# Substitutions in an antibody Fv against a mannitol-specific enzyme IIA

The target was the mannitol-specific phosphotransferase enzyme IIA component from Mycoplasma pneumoniae.

Target sequence: MKLLKNNIYINVYLKNKQEIFEFVFKKFKEDGAVLDSFLPAIVERDKAASVAIGNYLFLPHPVYDEIANIQKEKMVFIGLKDVINIDGQPIKFICGLALKGEHQMDALQSLAIAFSDPEEVEKLVKDKDLTQDKVLEFLAKHN

Starting heavy chain (HC) and light chain (LC), each numbered sequentially: VH: QVQLVQSGAEVKKPGASVKVSCKAFGYTSTAALMHWVRQAPGQGLEWVGWIFAVLGETNYAQKFQGRVTMTRDTSISTAYMELSRLRSDDTAVYYCARETVKTKALDIWGQGTMVTVSS VL: DIQMTQSPSSVSASVGDRVTIACRASESIGNRLNWYQQRPGKAPQLLIYAASNLQSGVPSRFSGSGSGTDFTLTINSLQPEDFATYYCQQGLNDQSTFGGGTKLEIK

Modelled complex:
Amino acid sequence: MKLLKNNIYINVYLKNKQEIFEFVFKKFKEDGAVLDSFLPAIVERDKAASVAIGNYLFLPHPVYDEIANIQKEKMVFIGLKDVINIDGQPIKFICGLALKGEHQMDALQSLAIAFSDPEEVEKLVKDKDLTQDKVLEFLAKHN
Amino acid sequence: QVQLVQSGAEVKKPGASVKVSCKAFGYTSTAALMHWVRQAPGQGLEWVGWIFAVLGETNYAQKFQGRVTMTRDTSISTAYMELSRLRSDDTAVYYCARETVKTKALDIWGQGTMVTVSS
Amino acid sequence: DIQMTQSPSSVSASVGDRVTIACRASESIGNRLNWYQQRPGKAPQLLIYAASNLQSGVPSRFSGSGSGTDFTLTINSLQPEDFATYYCQQGLNDQSTFGGGTKLEIK
Repeated sequence: MKLLKNNIYINVYLKNKQEIFEFVFKKFKEDGAVLDSFLPAIVERDKAASVAIGNYLFLPHPVYDEIANIQKEKMVFIGLKDVINIDGQPIKFICGLALKGEHQMDALQSLAIAFSDPEEVEKLVKDKDLTQDKVLEFLAKHN
Repeated sequence: QVQLVQSGAEVKKPGASVKVSCKAFGYTSTAALMHWVRQAPGQGLEWVGWIFAVLGETNYAQKFQGRVTMTRDTSISTAYMELSRLRSDDTAVYYCARETVKTKALDIWGQGTMVTVSS
Repeated sequence: DIQMTQSPSSVSASVGDRVTIACRASESIGNRLNWYQQRPGKAPQLLIYAASNLQSGVPSRFSGSGSGTDFTLTINSLQPEDFATYYCQQGLNDQSTFGGGTKLEIK
């Protein structure tokens, strides 16, 4: 599953988990990608084990048995205006997933690889001229 | 150079639980899935499930739903499989095995842990 | 669940023989089929992934073919160390399954 350029949002101001989950849900709902029950599904998934994986990345996604909430497969990537603290970790980037089964796992694994080098992520965090194209380039670098 | 080392053999009574550990040594991709596969004496391989350690995501074989729990401790590079309400037909060697995105196959296996369930 | 049927369940062969082992999926799995070798008392080892790709360090006398539902593992010019049990596995993440195994014995 491929992240589309127009699903990349840069310099977004969000203060906490609630706002992040609502923003991700809103973007998917606007596209007809998800049902209303998607929002509580991603909230519930994060409660079970934090979706903050280190190196500034937060990954809202539902548990497997909540896939009926997904009408179209979509991804959203968010670059925050400011670094915020979530679950004791600095967060700058969010990737929300409305993906099913193997597509979800493939995406989660690819994102974990892309964000595995702390030095490369720090460069992205500090880039004051971040663009959608730079995000796509960063994500493609480890594919 | 990657190696998976499992905890030692266990003898359990029916109704008990067992928790087997699998520690990764050497370079280990954070994107790897850790699978658990068992083999009863003289029998074939049976998939139990997997855990994605980065996020704690799990997927269990339907046969084991409700009896198996897979967890991890990323600080010591260790995955765990706990099987509850043991029966004599749970007697088997339990393997952990790594799946990477490159192969999408179980390319590194632990040495196996014998679990014997007897009354 | 996708059921994997291996045939034959056992085969007797001599060193130097060509051996073919079949694996059939109950529904299409594309090329997501892996082959493993297990020697007595040892953990399984990966031979072939994605139906036809040789794992690093596996001798070239091993080959895999097929797609969809029908898959074959072939061993050309059997060696003494090849006497083992062979398993296929459908590599889909949802409910992975193994074939029943094929025991390869020296004649």

All structures and outcomes here were computed, and none was confirmed by experiment.

Trial 1. HC T30Y/F52W/E57Q was combined with LC L92N. In CDR-H2, HC F52 had rested against target M105, L108 and Q109, while HC E57 made a salt bridge with target R45 and a hydrogen bond with H61. HC T30 and LC L92 only grazed the target. The variant was predicted to bind far more loosely than the start, which remained the reference, meaning the best design so far. HC W52 added target A112 and LC N92 hydrogen-bonded to target E102, but HC Q57 abandoned target R45 and H61 for Q104. Losing that charge pair was a plausible cause, though no substitution was isolated.

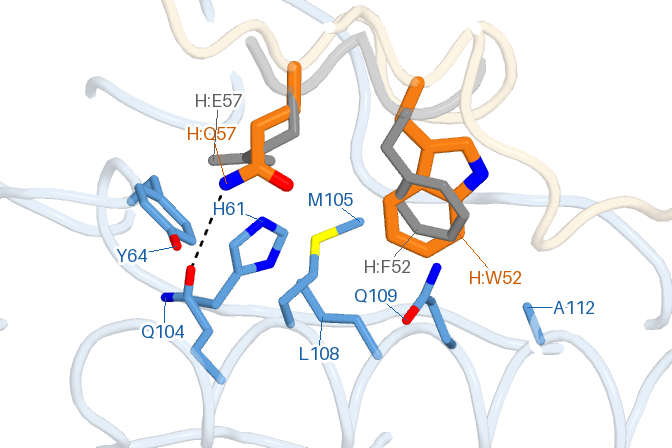
HC E57Q and F52W near target H61, Y64, Q104 and M105, with old side chains gray, new ones orange and target residues blue. Here and below, any dashes link polar atoms that lie close in one sampled model; only those that persist from model to model count as bonds in the text.

Trial 2. HC A31V enlarged a CDR-H1 alanine that touched target Q109 and I113 and hydrogen-bonded to Q109 through its backbone. The modelled hold on the target was essentially unchanged, and the reference stayed. Valine kept the hydrogen bond and lay against target A112 and I113, suggesting that this helix tolerated a larger nonpolar group without rewarding it.

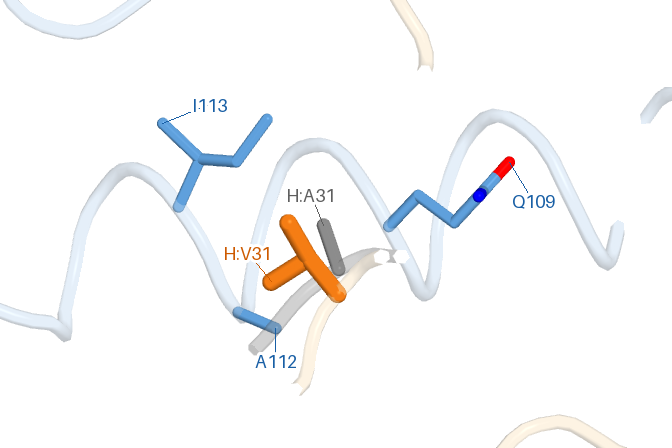
HC A31V beside target Q109, A112 and I113.

Trial 3. HC A31S added a hydroxyl to the same alanine beside target Q109 and I113. The prediction was a regression from the reference, so alanine was retained. Serine made the same contacts. HC L33 lost touch with target Q109, but that had also happened harmlessly with valine, so the contacts did not explain the result. Partly burying a hydroxyl beside an isoleucine may have been costly.

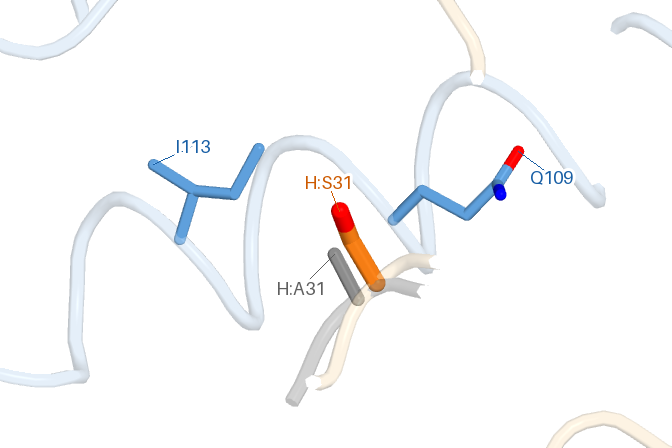
HC A31S beside target Q109 and I113.

Trial 4. HC T30I/W50Y/T58W/V101Y altered all three heavy-chain loops. HC W50 had leaned on target Y64 and M105, and HC V101 on target Q109 and I113, while both threonines were peripheral. Predicted binding was probably impaired, and the set was dropped. HC I30 met target A112 and HC Y101 hydrogen-bonded to target D106, but HC Y50 only brushed target M105 and HC W58 found no stable partner. The smaller ring at HC 50 may have given up more than the other changes gained.

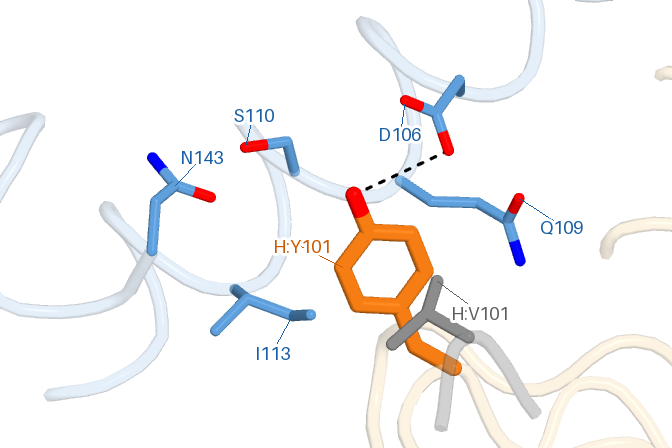
HC V101Y with target D106, Q109, S110 and I113.

Trial 5. HC E57D was combined with LC R32K/G91T/Q95R. HC E57 had engaged target R45, H61 and Y64, and LC R32 had paired with target E102. In CDR-L3, LC G91 skimmed that glutamate and LC Q95 had no lasting contact. The resulting Fv was predicted to bind more tightly and became the reference. HC D57 kept the bonds to target R45 and H61, LC K32 kept the salt bridge, and LC T91 and R95 made little or no contact. The shorter acid may have fitted better, although this trial alone could not assign credit.

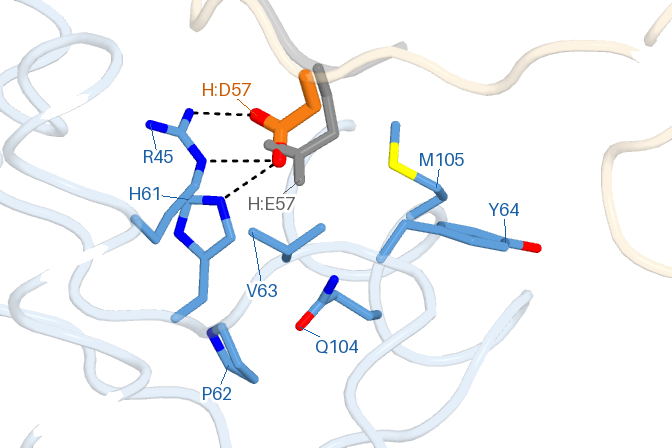
HC E57D among target R45, H61, Y64 and M105.

Trial 6. LC D94G removed a CDR-L3 side chain that hydrogen-bonded to target Y64, touched M105 and now sat close to the negatively charged E102. Computed binding was slightly improved, and the substitution was carried forward. Glycine made only a backbone hydrogen bond to target Y64. Relieving repulsion between neighboring carboxylates probably outweighed the lost packing.

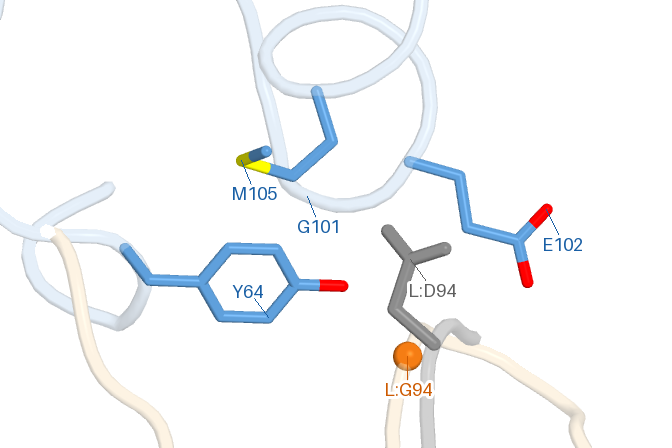
LC D94G near target Y64, E102 and M105.

Trial 7. LC K32N replaced the CDR-L1 lysine that formed a salt bridge with target E102. This gave a slightly looser predicted binder than the reference, so lysine stayed. Asparagine made no persistent contact, presumably because it was too short to reach the glutamate and had no charge to attract it.

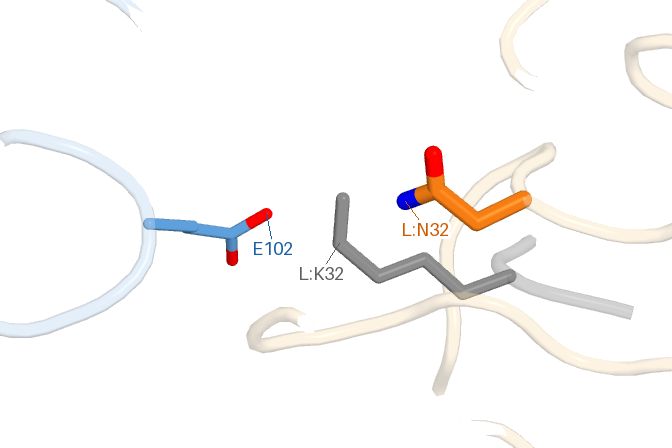
LC K32N with target E102.

Trial 8. HC E99Q neutralized a CDR-H3 glutamate that had no regular partner on the target. The variant's computed grip was about the same, and it was not adopted. Glutamine also stayed clear of the target, suggesting that this charge mattered little to the interface.

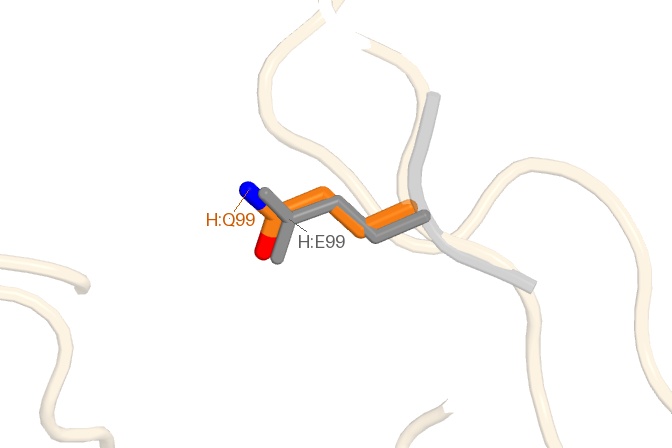
HC E99Q, with no target residue near enough to show.

Trial 9. HC D57E restored glutamate where aspartate had been bonding to target R45 and H61. The result was a large predicted regression, and the reference kept aspartate. Glutamate retained both bonds and added one to the backbone of target Y64, but HC W50 lost its packing against that tyrosine. The extra methylene may have forced a poorer local fit. This single substitution supported HC E57D as a source of the gain in trial 5, and showed that matching charge was not enough.

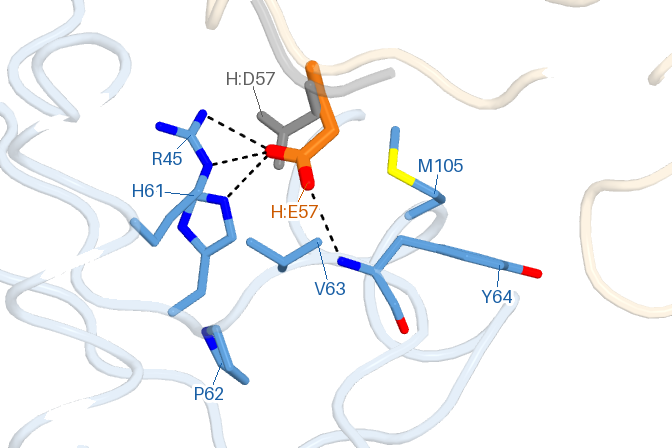
HC D57E among target R45, H61, Y64 and M105.

Trial 10. HC V54A trimmed a CDR-H2 valine that lay against target I53. Modelled binding was slightly improved, making this variant the reference. Alanine still touched target I53, so the contacts offered no clear explanation. A smaller, unbranched side chain may have let the loop settle more comfortably.

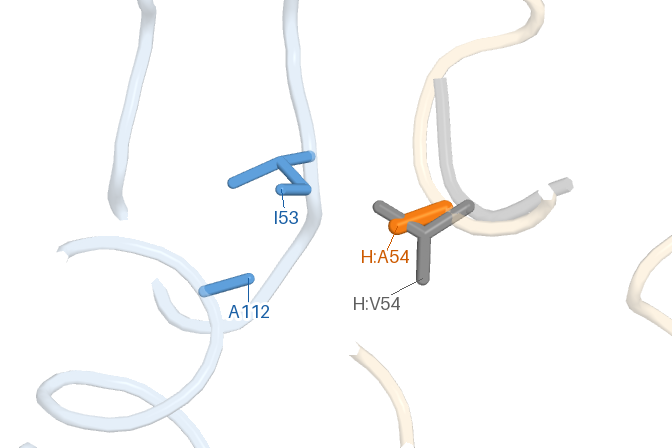
HC V54A beside target I53 and A112.

Trial 11. HC T28N exchanged a CDR-H1 threonine that did not consistently reach the target. The Fv was predicted to bind about as tightly as the reference, which was kept. Asparagine found no partner either, as might be expected for a polar swap outside the interface. HC V101 gained contact with target I113 without evident benefit.

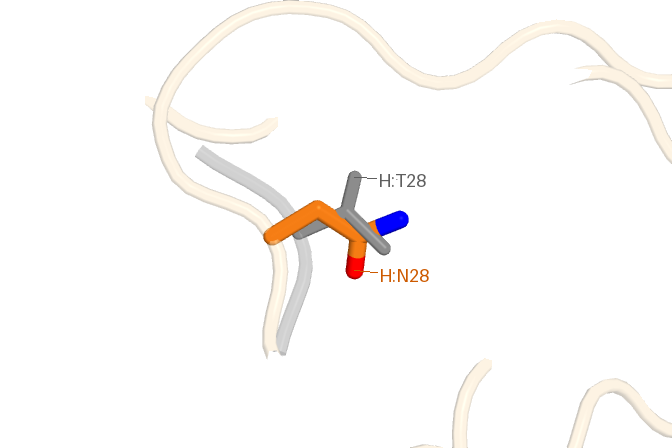
HC T28N, with no target residue within drawing range.

Trial 12. HC T30I/F52M/A54I was combined with LC N93Y. HC T30 had skimmed target A112 and S116, HC F52 covered target M105, L108 and Q109, and HC A54 touched target I53. LC N93 made backbone hydrogen bonds to target Y64 and E102. The predicted hold was weaker, and the reference stood. HC I30 packed more closely and HC I54 still met target I53, but HC M52 reached only target L108, and LC Y93 and G94 lacked the backbone bonds to target E102. Losing the broad aromatic face, losing those bonds or restoring bulk at HC 54 could each have contributed.

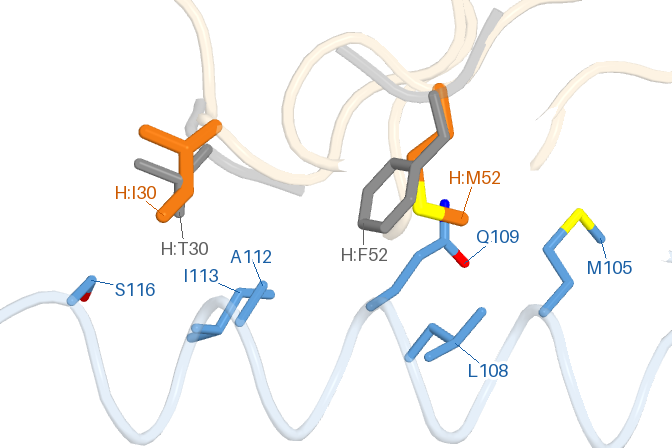
HC F52M and T30I with target M105, L108, Q109, A112 and S116.

Trial 13. HC T30N changed only the threonine at the edge of target A112 and S116. The prediction showed no appreciable change from the reference, so threonine remained. Asparagine lost even that light contact, suggesting it had contributed little. Elsewhere, LC R95 gained a salt bridge with target D65, while LC G94 lost its bond to target E102.

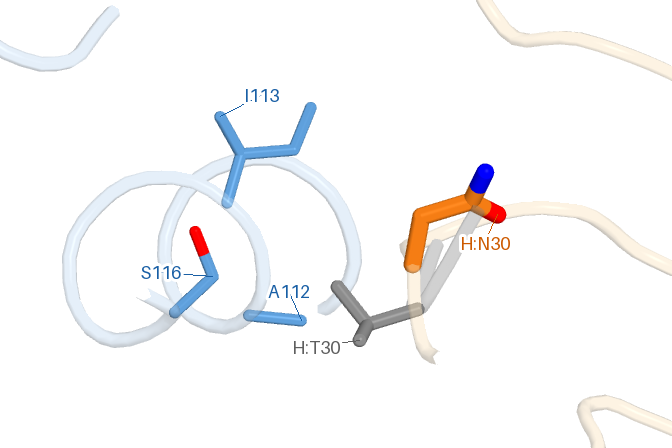
HC T30N near target A112, I113 and S116.

Trial 14. LC T91Y put a large ring where a CDR-L3 threonine had brushed target E102. Predicted binding was preserved, and the reference was unchanged. Tyrosine did not engage the target, and LC N93 and G94 lost their backbone bonds to target E102. Those bonds therefore seemed dispensable, making them a less likely explanation for trial 12.

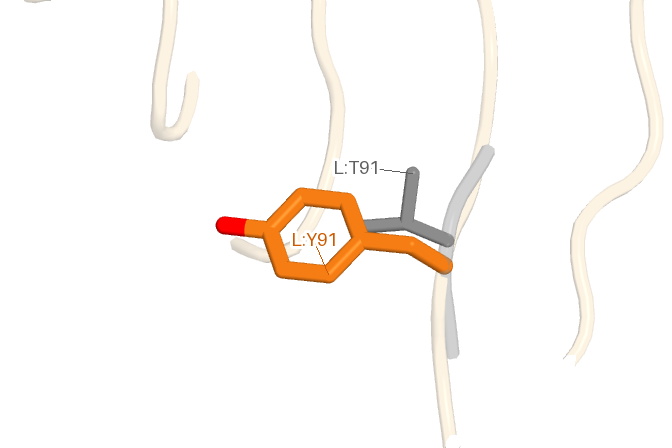
LC T91Y, with no target residue close enough to appear.

Trial 15. LC G94F replaced the glycine whose backbone, in the current reference, hydrogen-bonded to target E102. The variant was computed to bind about as tightly as the reference and was not taken forward. Phenylalanine spread across target Y64, E102, M105, D106 and Q109, yet the added contact brought no net gain. Together with trial 6, this suggested that avoiding negative charge mattered more here than size.

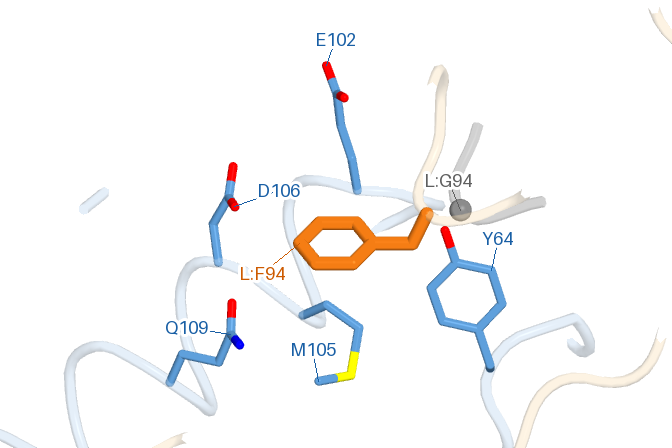
LC G94F against target Y64, E102, M105, D106 and Q109.

The best design overall was the reference from trial 10, carrying HC V54A/E57D and LC R32K/G91T/D94G/Q95R. It was predicted to bind far better than the start, with a confidently modelled interface.

Final sequence: VH: QVQLVQSGAEVKKPGASVKVSCKAFGYTSTAALMHWVRQAPGQGLEWVGWIFAALGDTNYAQKFQGRVTMTRDTSISTAYMELSRLRSDDTAVYYCARETVKTKALDIWGQGTMVTVSS VL: DIQMTQSPSSVSASVGDRVTIACRASESIGNKLNWYQQRPGKAPQLLIYAASNLQSGVPSRFSGSGSGTDFTLTINSLQPEDFATYYCQQTLNGRSTFGGGTKLEIK

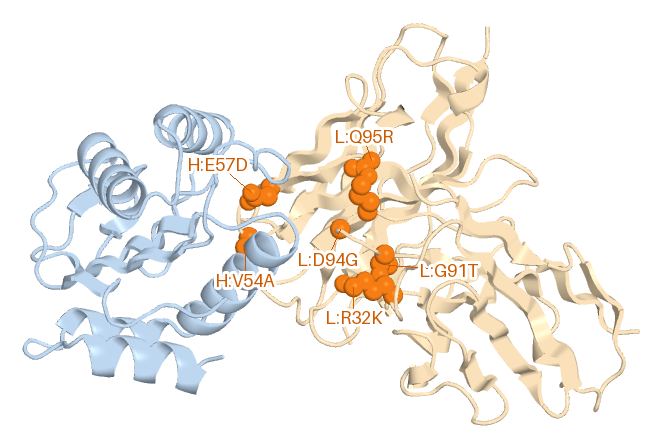
The final complex, with the target pale blue, the binder pale orange and side chains that differ from the start as orange spheres.

The predictions favored an interface centered on CDR-H2. The clearest preference was for aspartate at HC 57, facing target R45 and H61. Aromatic HC W50 and F52 together covered target Y64, M105, L108 and Q109, though they were only ever replaced in combinations. Small nonpolar HC A54 suited target I53, beside the untested HC L55, and either alanine or valine suited HC 31. Positive side chains matched the acidic part of the target helix, with LC K32 meeting target E102 and the untested HC K104 meeting target D106.

The predictions argued against lengthening the acid at HC 57 or placing serine at HC 31 and, more mildly, against removing the charge at LC 32 or putting an acid at LC 94. Neutralizing HC 57 or replacing the CDR-H2 aromatics also looked risky. Overall, they favored well-sized, complementary side chains over extra bulk or extra contacts.